The target is the flagellar protein FliJ from Bacteroidota.

Target sequence: MKKTSIKHLTFAHQSTLRSLAFYQLETGFLQERLEEVASDNTAHEVAVQVEHFQNQLIIHRNQLDRLHHRIRENLDQVAAELKLSENFIRQATVDAADQIAKDYAQEEKLFQEMRFDFYRFAEQWM

Starting minibinder sequence: RRRRSPGWKARMLEIWEKLEKLLKEQYGNPDPPVIEAMRKEVSAEADDPEEAAAIVEALREILFS

Backbone model:
Amino acid sequence: MKKTSIKHLTFAHQSTLRSLAFYQLETGFLQERLEEVASDNTAHEVAVQVEHFQNQLIIHRNQLDRLHHRIRENLDQVAAELKLSENFIRQATVDAADQIAKDYAQEEKLFQEMRFDFYRFAEQWM
Amino acid sequence: RRRRSPGWKARMLEIWEKLEKLLKEQYGNPDPPVIEAMRKEVSAEADDPEEAAAIVEALREILFS
């Protein structure tokens, strides 16, 4: 991979890391709002939705953490390979970066869908 | 006890989408004009000063973490 393409890979990872940090922080805000709804509402309908969003937040937090670690590992691998050869990284390392980007796009879509559902729920019960 | 205005949560959805877009359009640390735009979006949408402060603090953590 050419030096210019390696810079593009690195820039894409750094951009994704900022987005992951944004979503990770947002899960904390959503968790706090969910706890407020749960403490203020005892109806069964609300409790069912609270459990649903609690499960969603756990799933998304785990996926965001996994993506974060995979990006850090890929960047570490890029750095290690560049120490061995000035302007070359292996195709396997590039392919892994591409897969991370695809997995991130899917997680991003699912997270945004959960966010919409959550704020509609929060408006109803807060 | 007074409650937040109706619709506040729906408007927070709009602000998260705008902040997300601004953040994704920036490589490296955001320029001061982008930071100011983010602060203005939070201020325009928040009815509750404590919630506005928490959102601004969250943005600061994202931008400098």

All structures and outcomes here come from comparing computer predictions, and none is measured.

Round 1 changes Ala54 to Val in helix 3 of the binder. Given this change, the variant is expected to bind far less well than the starting design, which serves as the reference until a variant surpasses it. Ala54 has no consistent contact with the target, and the Val variant cannot be placed reliably, so contacts do not explain the loss. A β-branched side chain may fit poorly in this stretch of helix.

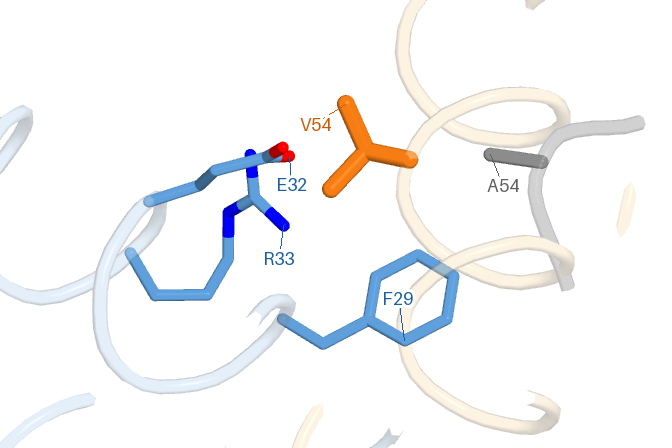
Ala54 to Val, overlaid on the reference pose, with the old side chain in gray, the new one in orange, and target Phe29, Glu32 and Arg33 in blue. The close-ups each come from a single predicted structure, whose polar contacts are dashed; some don't hold up in repeat predictions, and the text doesn't count them.

Round 2 changes Ile62 to Phe, further along helix 3. Relative to the reference, this makes the predicted interaction much weaker. Ile62 rests against target Ala21 and Leu25, whereas the Phe variant has no dependable binding arrangement. Both side chains are hydrophobic, which suggests that the trouble lies in the size or shape of the ring.

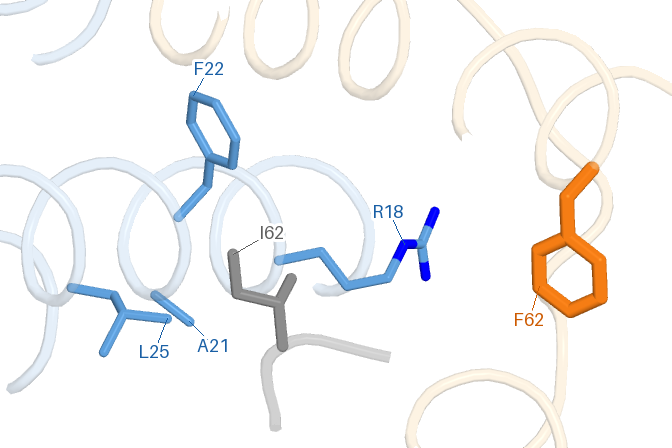
Ile62 to Phe, overlaid on the reference pose, with target Arg18, Ala21, Phe22 and Leu25.

Carrying Trp16 to Tyr in helix 1, the binder of round 3 is predicted to attach less firmly. Trp16 lies against target Phe22, Glu26 and Phe29, but with Tyr the placement of the binder is uncertain. The smaller ring may be unable to span the two target phenylalanines.

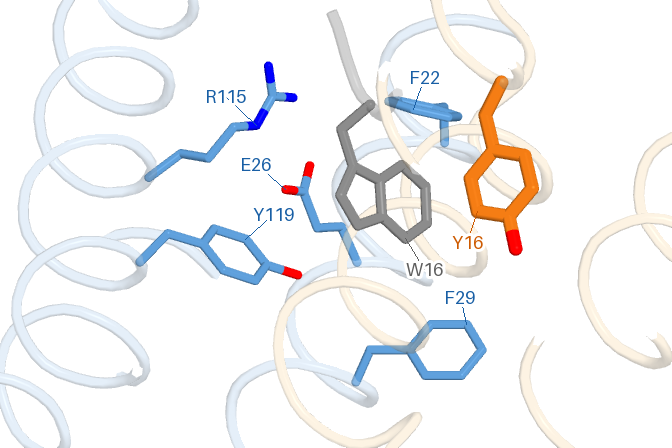
Trp16 to Tyr, overlaid on the reference pose, with target Phe22, Glu26 and Phe29.

In round 4, with Lys9 to Ala in helix 1, the modelled grip on the target tightens greatly. Lys9 touches target Ala122, Glu123 and Met126. Ala keeps the first two, adds Tyr119 and forms a backbone hydrogen bond with Glu123. Binder Arg4 and Trp8 also settle against target Met126 and Tyr119, respectively. Replacing the charged chain with a nonpolar, helix-favoring residue probably lets this end of the binder seat better. The variant becomes the reference.

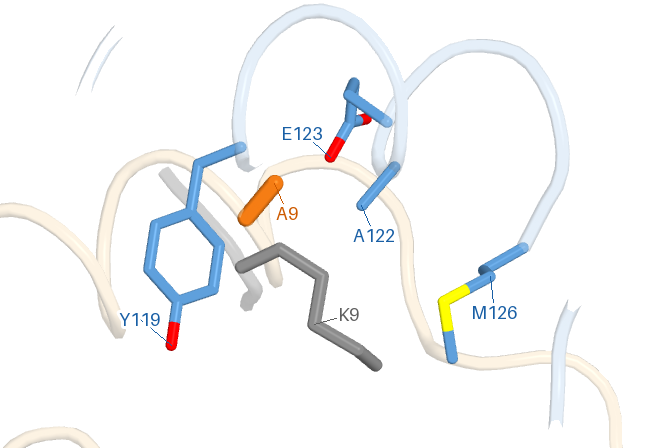
Lys9 to Ala, with target Tyr119, Ala122, Glu123 and Met126.

The predicted outcome of round 5, Trp16 to Val, is a large loss of binding. In the new reference, Trp16 touches target Phe22, Glu26, Phe29, Arg115 and Tyr119, and hydrogen bonds to that tyrosine. Val reaches only Phe22 and Arg115. Further away, binder Lys24 loses its hydrogen bond to target Tyr23, and binder Ile62 leaves target Leu25. Val appears too small to replace an indole that bridges two target helices.

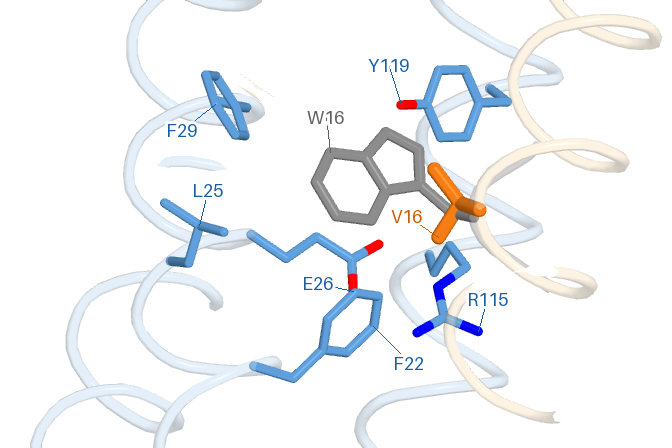
Trp16 to Val, with target Phe22, Glu26, Phe29, Arg115 and Tyr119.

In round 6, Trp16 to Lys sharply weakens computed binding. Lys makes no lasting contact with the target, and the binder adopts a different pose. A flexible, charged chain is presumably a poor substitute for a broad ring among the target's aromatic residues.

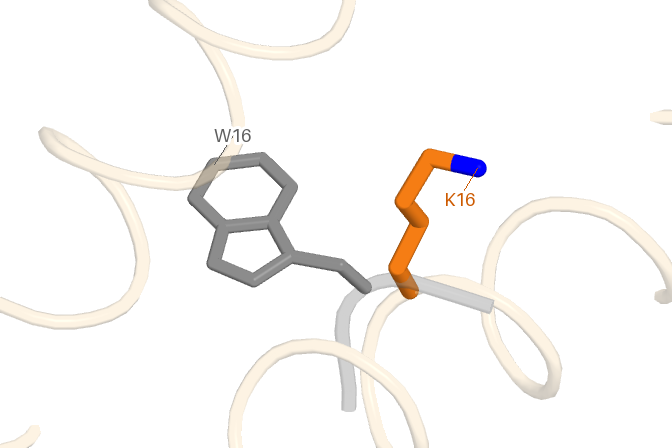
Trp16 to Lys, with the reference binder overlaid on the new pose and no target residue near enough to draw.

Given Ala9 to Ser, the variant of round 7 is expected to fall far short of the reference in binding. Ala9 sits against target Tyr119, Ala122 and Glu123, while the Ser variant yields no trustworthy pose for comparison. The hydroxyl may be costly to bury, and Ser also supports a helix less well than Ala.

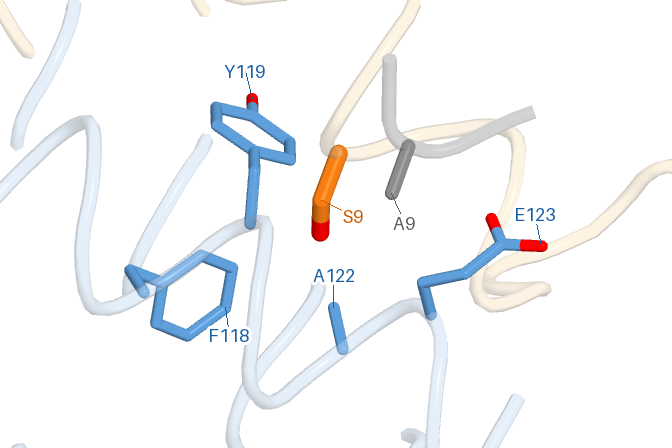
Ala9 to Ser, overlaid on the reference pose, with target Tyr119, Ala122 and Glu123.

Round 8 changes Glu17 to Tyr in helix 1, making the predicted interaction neither stronger nor weaker than that of the reference. Glu17 only grazes target Arg115, whereas Tyr lies against it. Meanwhile, binder Lys24 loses its hydrogen bond to target Tyr23. An added contact need not bring a net benefit, and Glu17 stays.

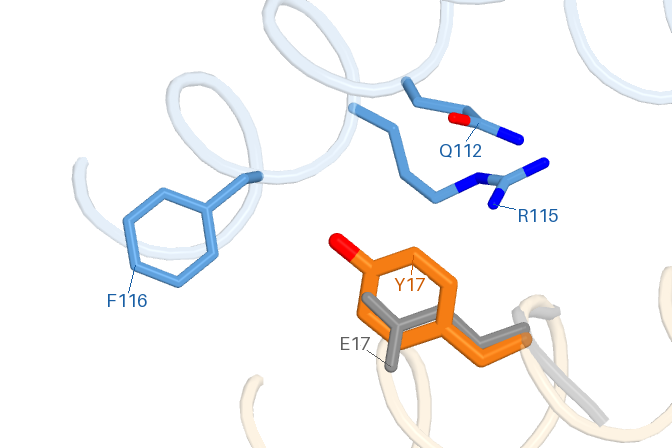
Glu17 to Tyr, with target Gln112, Arg115 and Phe116.

Carrying Ala58 to Leu in helix 3, the binder of round 9 is expected to hold the target less firmly. Ala and Leu both touch target Leu25, so the larger side chain finds no new partner. The contacts leave the decline unexplained.

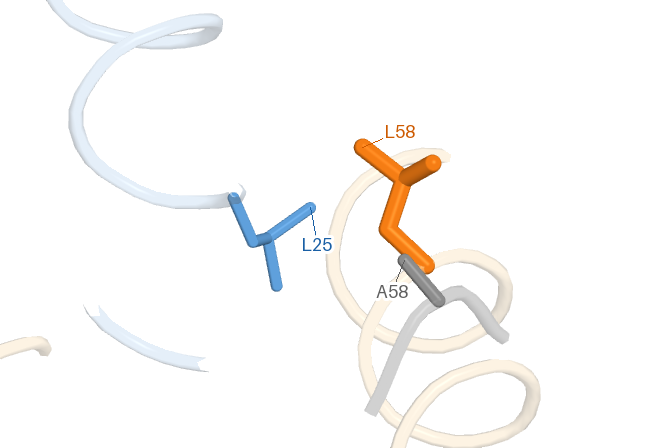
Ala58 to Leu, with target Leu25.

With Lys24 to Ser in round 10, the predicted grip neither tightens nor loosens. Lys24, late in helix 1, forms a hydrogen bond with target Tyr23 and a salt bridge with target Glu108, and Ser gives up both. These bonds may be worth little because water competes for the same groups. The reference keeps Lys24.

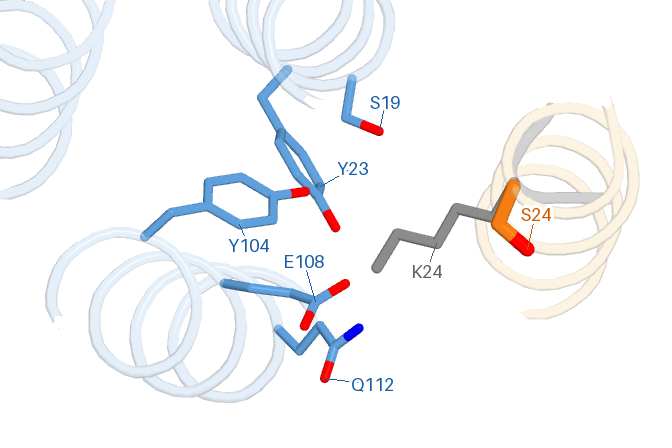
Lys24 to Ser, with target Tyr23, Glu108 and Gln112.

The computed outcome of round 11, Ala58 to Lys, is no real change in binding, and Ala is retained. Lys touches target Leu25 just as Ala and Leu do. Size alone therefore cannot account for the result with Leu. Perhaps the unbranched Lys can bend toward solvent in a way that Leu cannot.

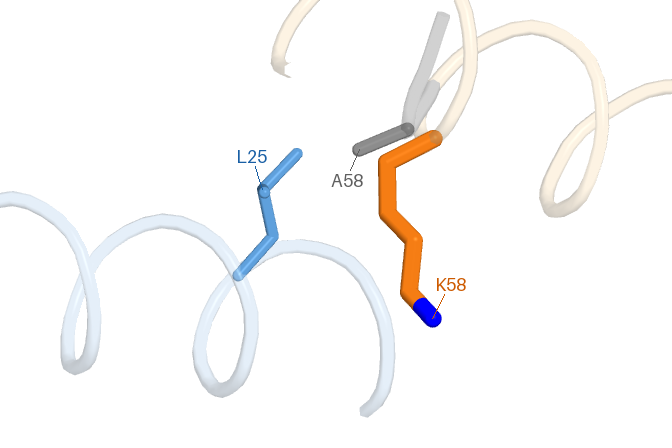
Ala58 to Lys, with target Leu25.

In round 12, Leu59 to Val in helix 3 greatly strengthens predicted binding. Leu59 touches target Phe22 and Leu25, and Val touches only Phe22. Elsewhere, binder Tyr27 gains target Ser15, binder Ile62 trades target Leu25 for Phe22, and binder Ser65 forms a backbone hydrogen bond with target Arg18. Binder Trp16 gives up its packing against target Arg115 and Tyr119. The shorter side chain may allow helix 3 to settle into a better overall fit. This variant, with Ala9 and Val59, becomes the reference.

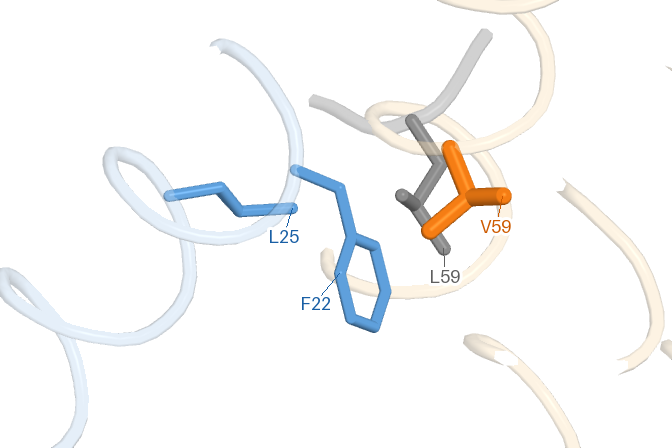
Leu59 to Val, with target Phe22 and Leu25.

Given Ala9 to Leu, the variant of round 13 is expected to match the reference in binding. Leu keeps the packing partners of Ala and adds target Met126, but the backbone hydrogen bonds from binder positions 7 and 9 to target Glu123 disappear. Binder Arg4 and Trp8 also lose their respective contacts with target Met126 and Tyr119. Since Ala and Leu both serve where Lys and Ser do poorly, nonpolar character seems to matter more than smallness. Ala9 stays.

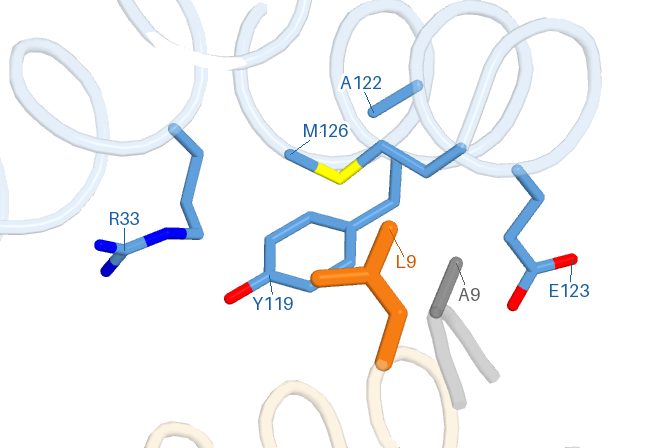
Ala9 to Leu, with target Tyr119, Ala122, Glu123 and Met126.

Round 14 changes Tyr27 to Gln in the loop after helix 1. Relative to the reference, the modelled interaction becomes stronger. Tyr27 leans on target Phe11 and Ser15. Gln instead lies along Ser15 and Arg18, hydrogen bonding to the serine's backbone and to the arginine. These bonds appear to outweigh those lost elsewhere, from the backbone of binder Gly7 and Ala9 to target Glu123 and from binder Trp16 to target Tyr119. Gln27 joins Ala9 and Val59 in the reference.

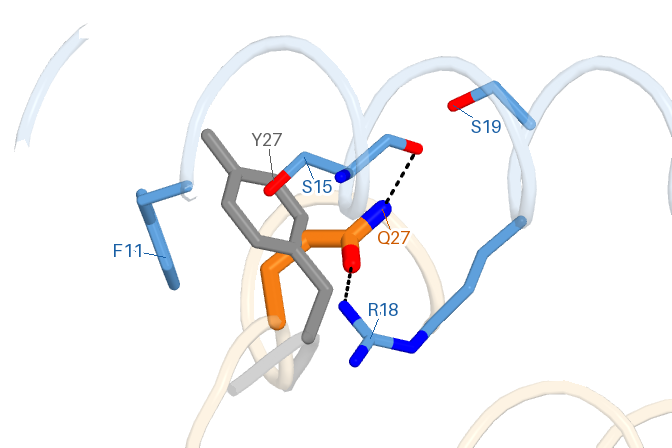
Tyr27 to Gln, with target Phe11, Ser15 and Arg18.

Carrying Lys24 to Tyr, the binder of round 15 is predicted to attach about as firmly as the reference. The salt bridge to target Glu108 goes and Tyr finds no regular partner, although binder Leu23 gains a contact with target Arg18. As with Ser at this position, the salt bridge seems dispensable. The change is not kept.

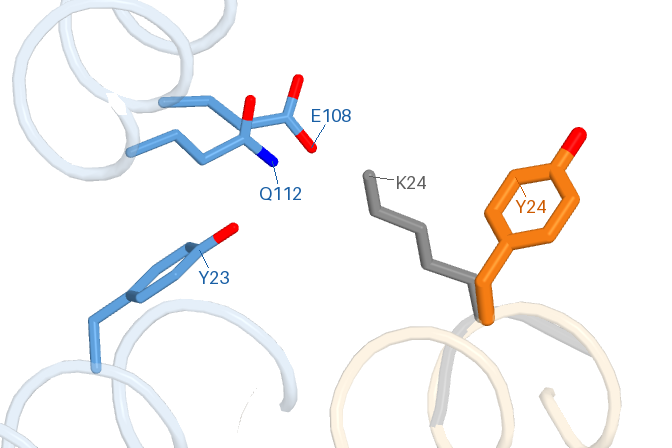
Lys24 to Tyr, with target Tyr23, Glu108 and Gln112.

In round 16, with Arg4 to Tyr in the binder's N-terminal loop, the computed grip stays much the same. Arg4 touches target Met126 and pairs with Glu36, but lies near the target's positively charged Arg33. Tyr keeps Met126 and hydrogen bonds to both charged residues. Binder Gly7 and Trp8 gain hydrogen bonds to target Glu123, while binder Met12 loses target Phe29. The gains and losses may cancel, and Arg4 remains.

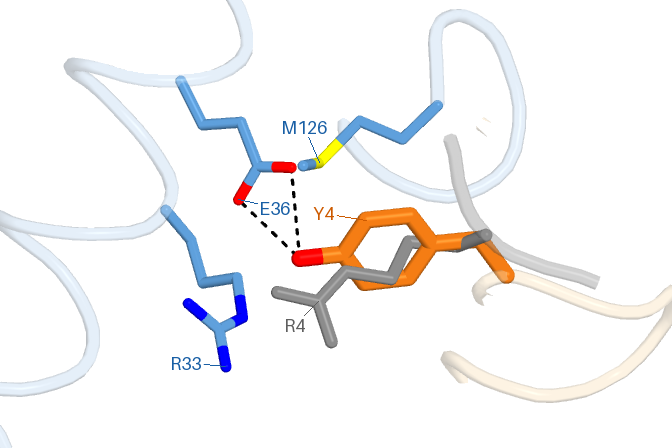
Arg4 to Tyr, with target Arg33, Glu36 and Met126.

The expected outcome of round 17, Gln27 to Val, is a loss of binding. Val still touches target Ser15 and Arg18, but its side chain cannot hydrogen bond to either. The backbone bonds from binder Gly7 and Ala9 to target Glu123 return without making up the difference. Gln thus outranks both Tyr and Val, which points to its amide as the useful feature.

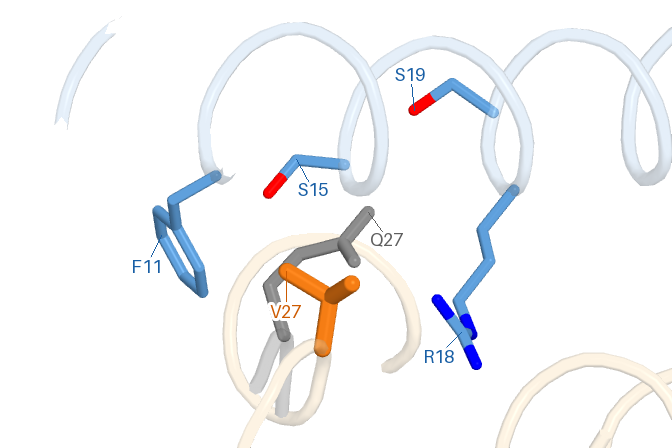
Gln27 to Val, with target Ser15, Arg18 and Ser19.

In round 18, Glu51 to Phe in helix 3 leaves predicted binding essentially unchanged. A salt bridge with target Arg33 is exchanged for packing against target Phe29. Binder Trp8 shifts from target Tyr119 to Phe29, while binder Ile55 loses contact with that same ring. The new packing seems merely to replace existing interactions, and Glu51 is retained.

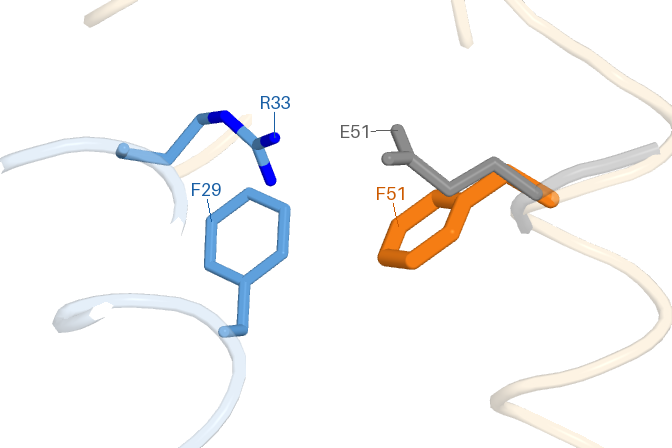
Glu51 to Phe, with target Phe29 and Arg33.

The highest-ranked design of the series combines Lys9 to Ala, Tyr27 to Gln and Leu59 to Val. It is predicted to bind far better than the starting design, and its interface is modelled with confidence.

Final sequence: RRRRSPGWAARMLEIWEKLEKLLKEQQGNPDPPVIEAMRKEVSAEADDPEEAAAIVEAVREILFS

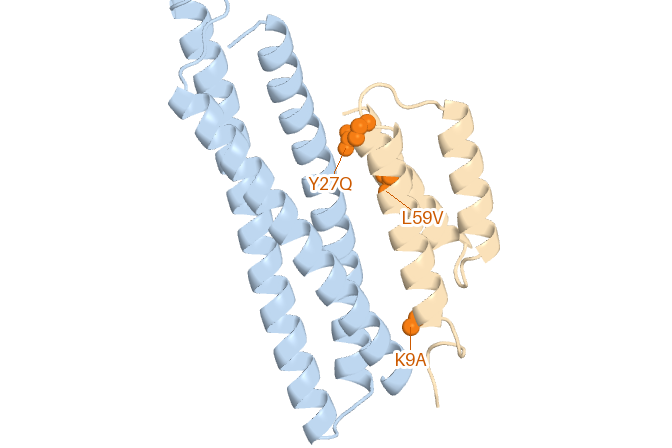
The whole final complex, with the target in pale blue, the binder in pale orange and the side chains that differ from the start as orange spheres.

The predictions favor a binder that covers the target's Phe22, Leu25, Phe29 and Tyr119 with closely fitted nonpolar side chains. On binder helix 1, Trp16 is central, and Tyr, Val and Lys all fall short of it. Trp8, Met12, Leu13, Leu19 and Leu23 extend this face, and Glu20 bonds to target Tyr23, Gln112 and Arg115, although none of these binder positions is varied here. Position 9 does best with a nonpolar helix former such as Ala or Leu, and poorly with Ser or Lys.

On binder helix 3, the predictions reward fit over bulk. They prefer Val to Leu at position 59, and they disfavor Val in place of Ala54, Leu in place of Ala58 and Phe in place of Ile62. At loop position 27, they favor Gln, which can hydrogen bond to target Arg18 and the backbone of target Ser15. Binder positions 4, 17, 24 and 51 are more permissive: each accepts an aromatic residue in place of a charged one, but with no gain in predicted binding.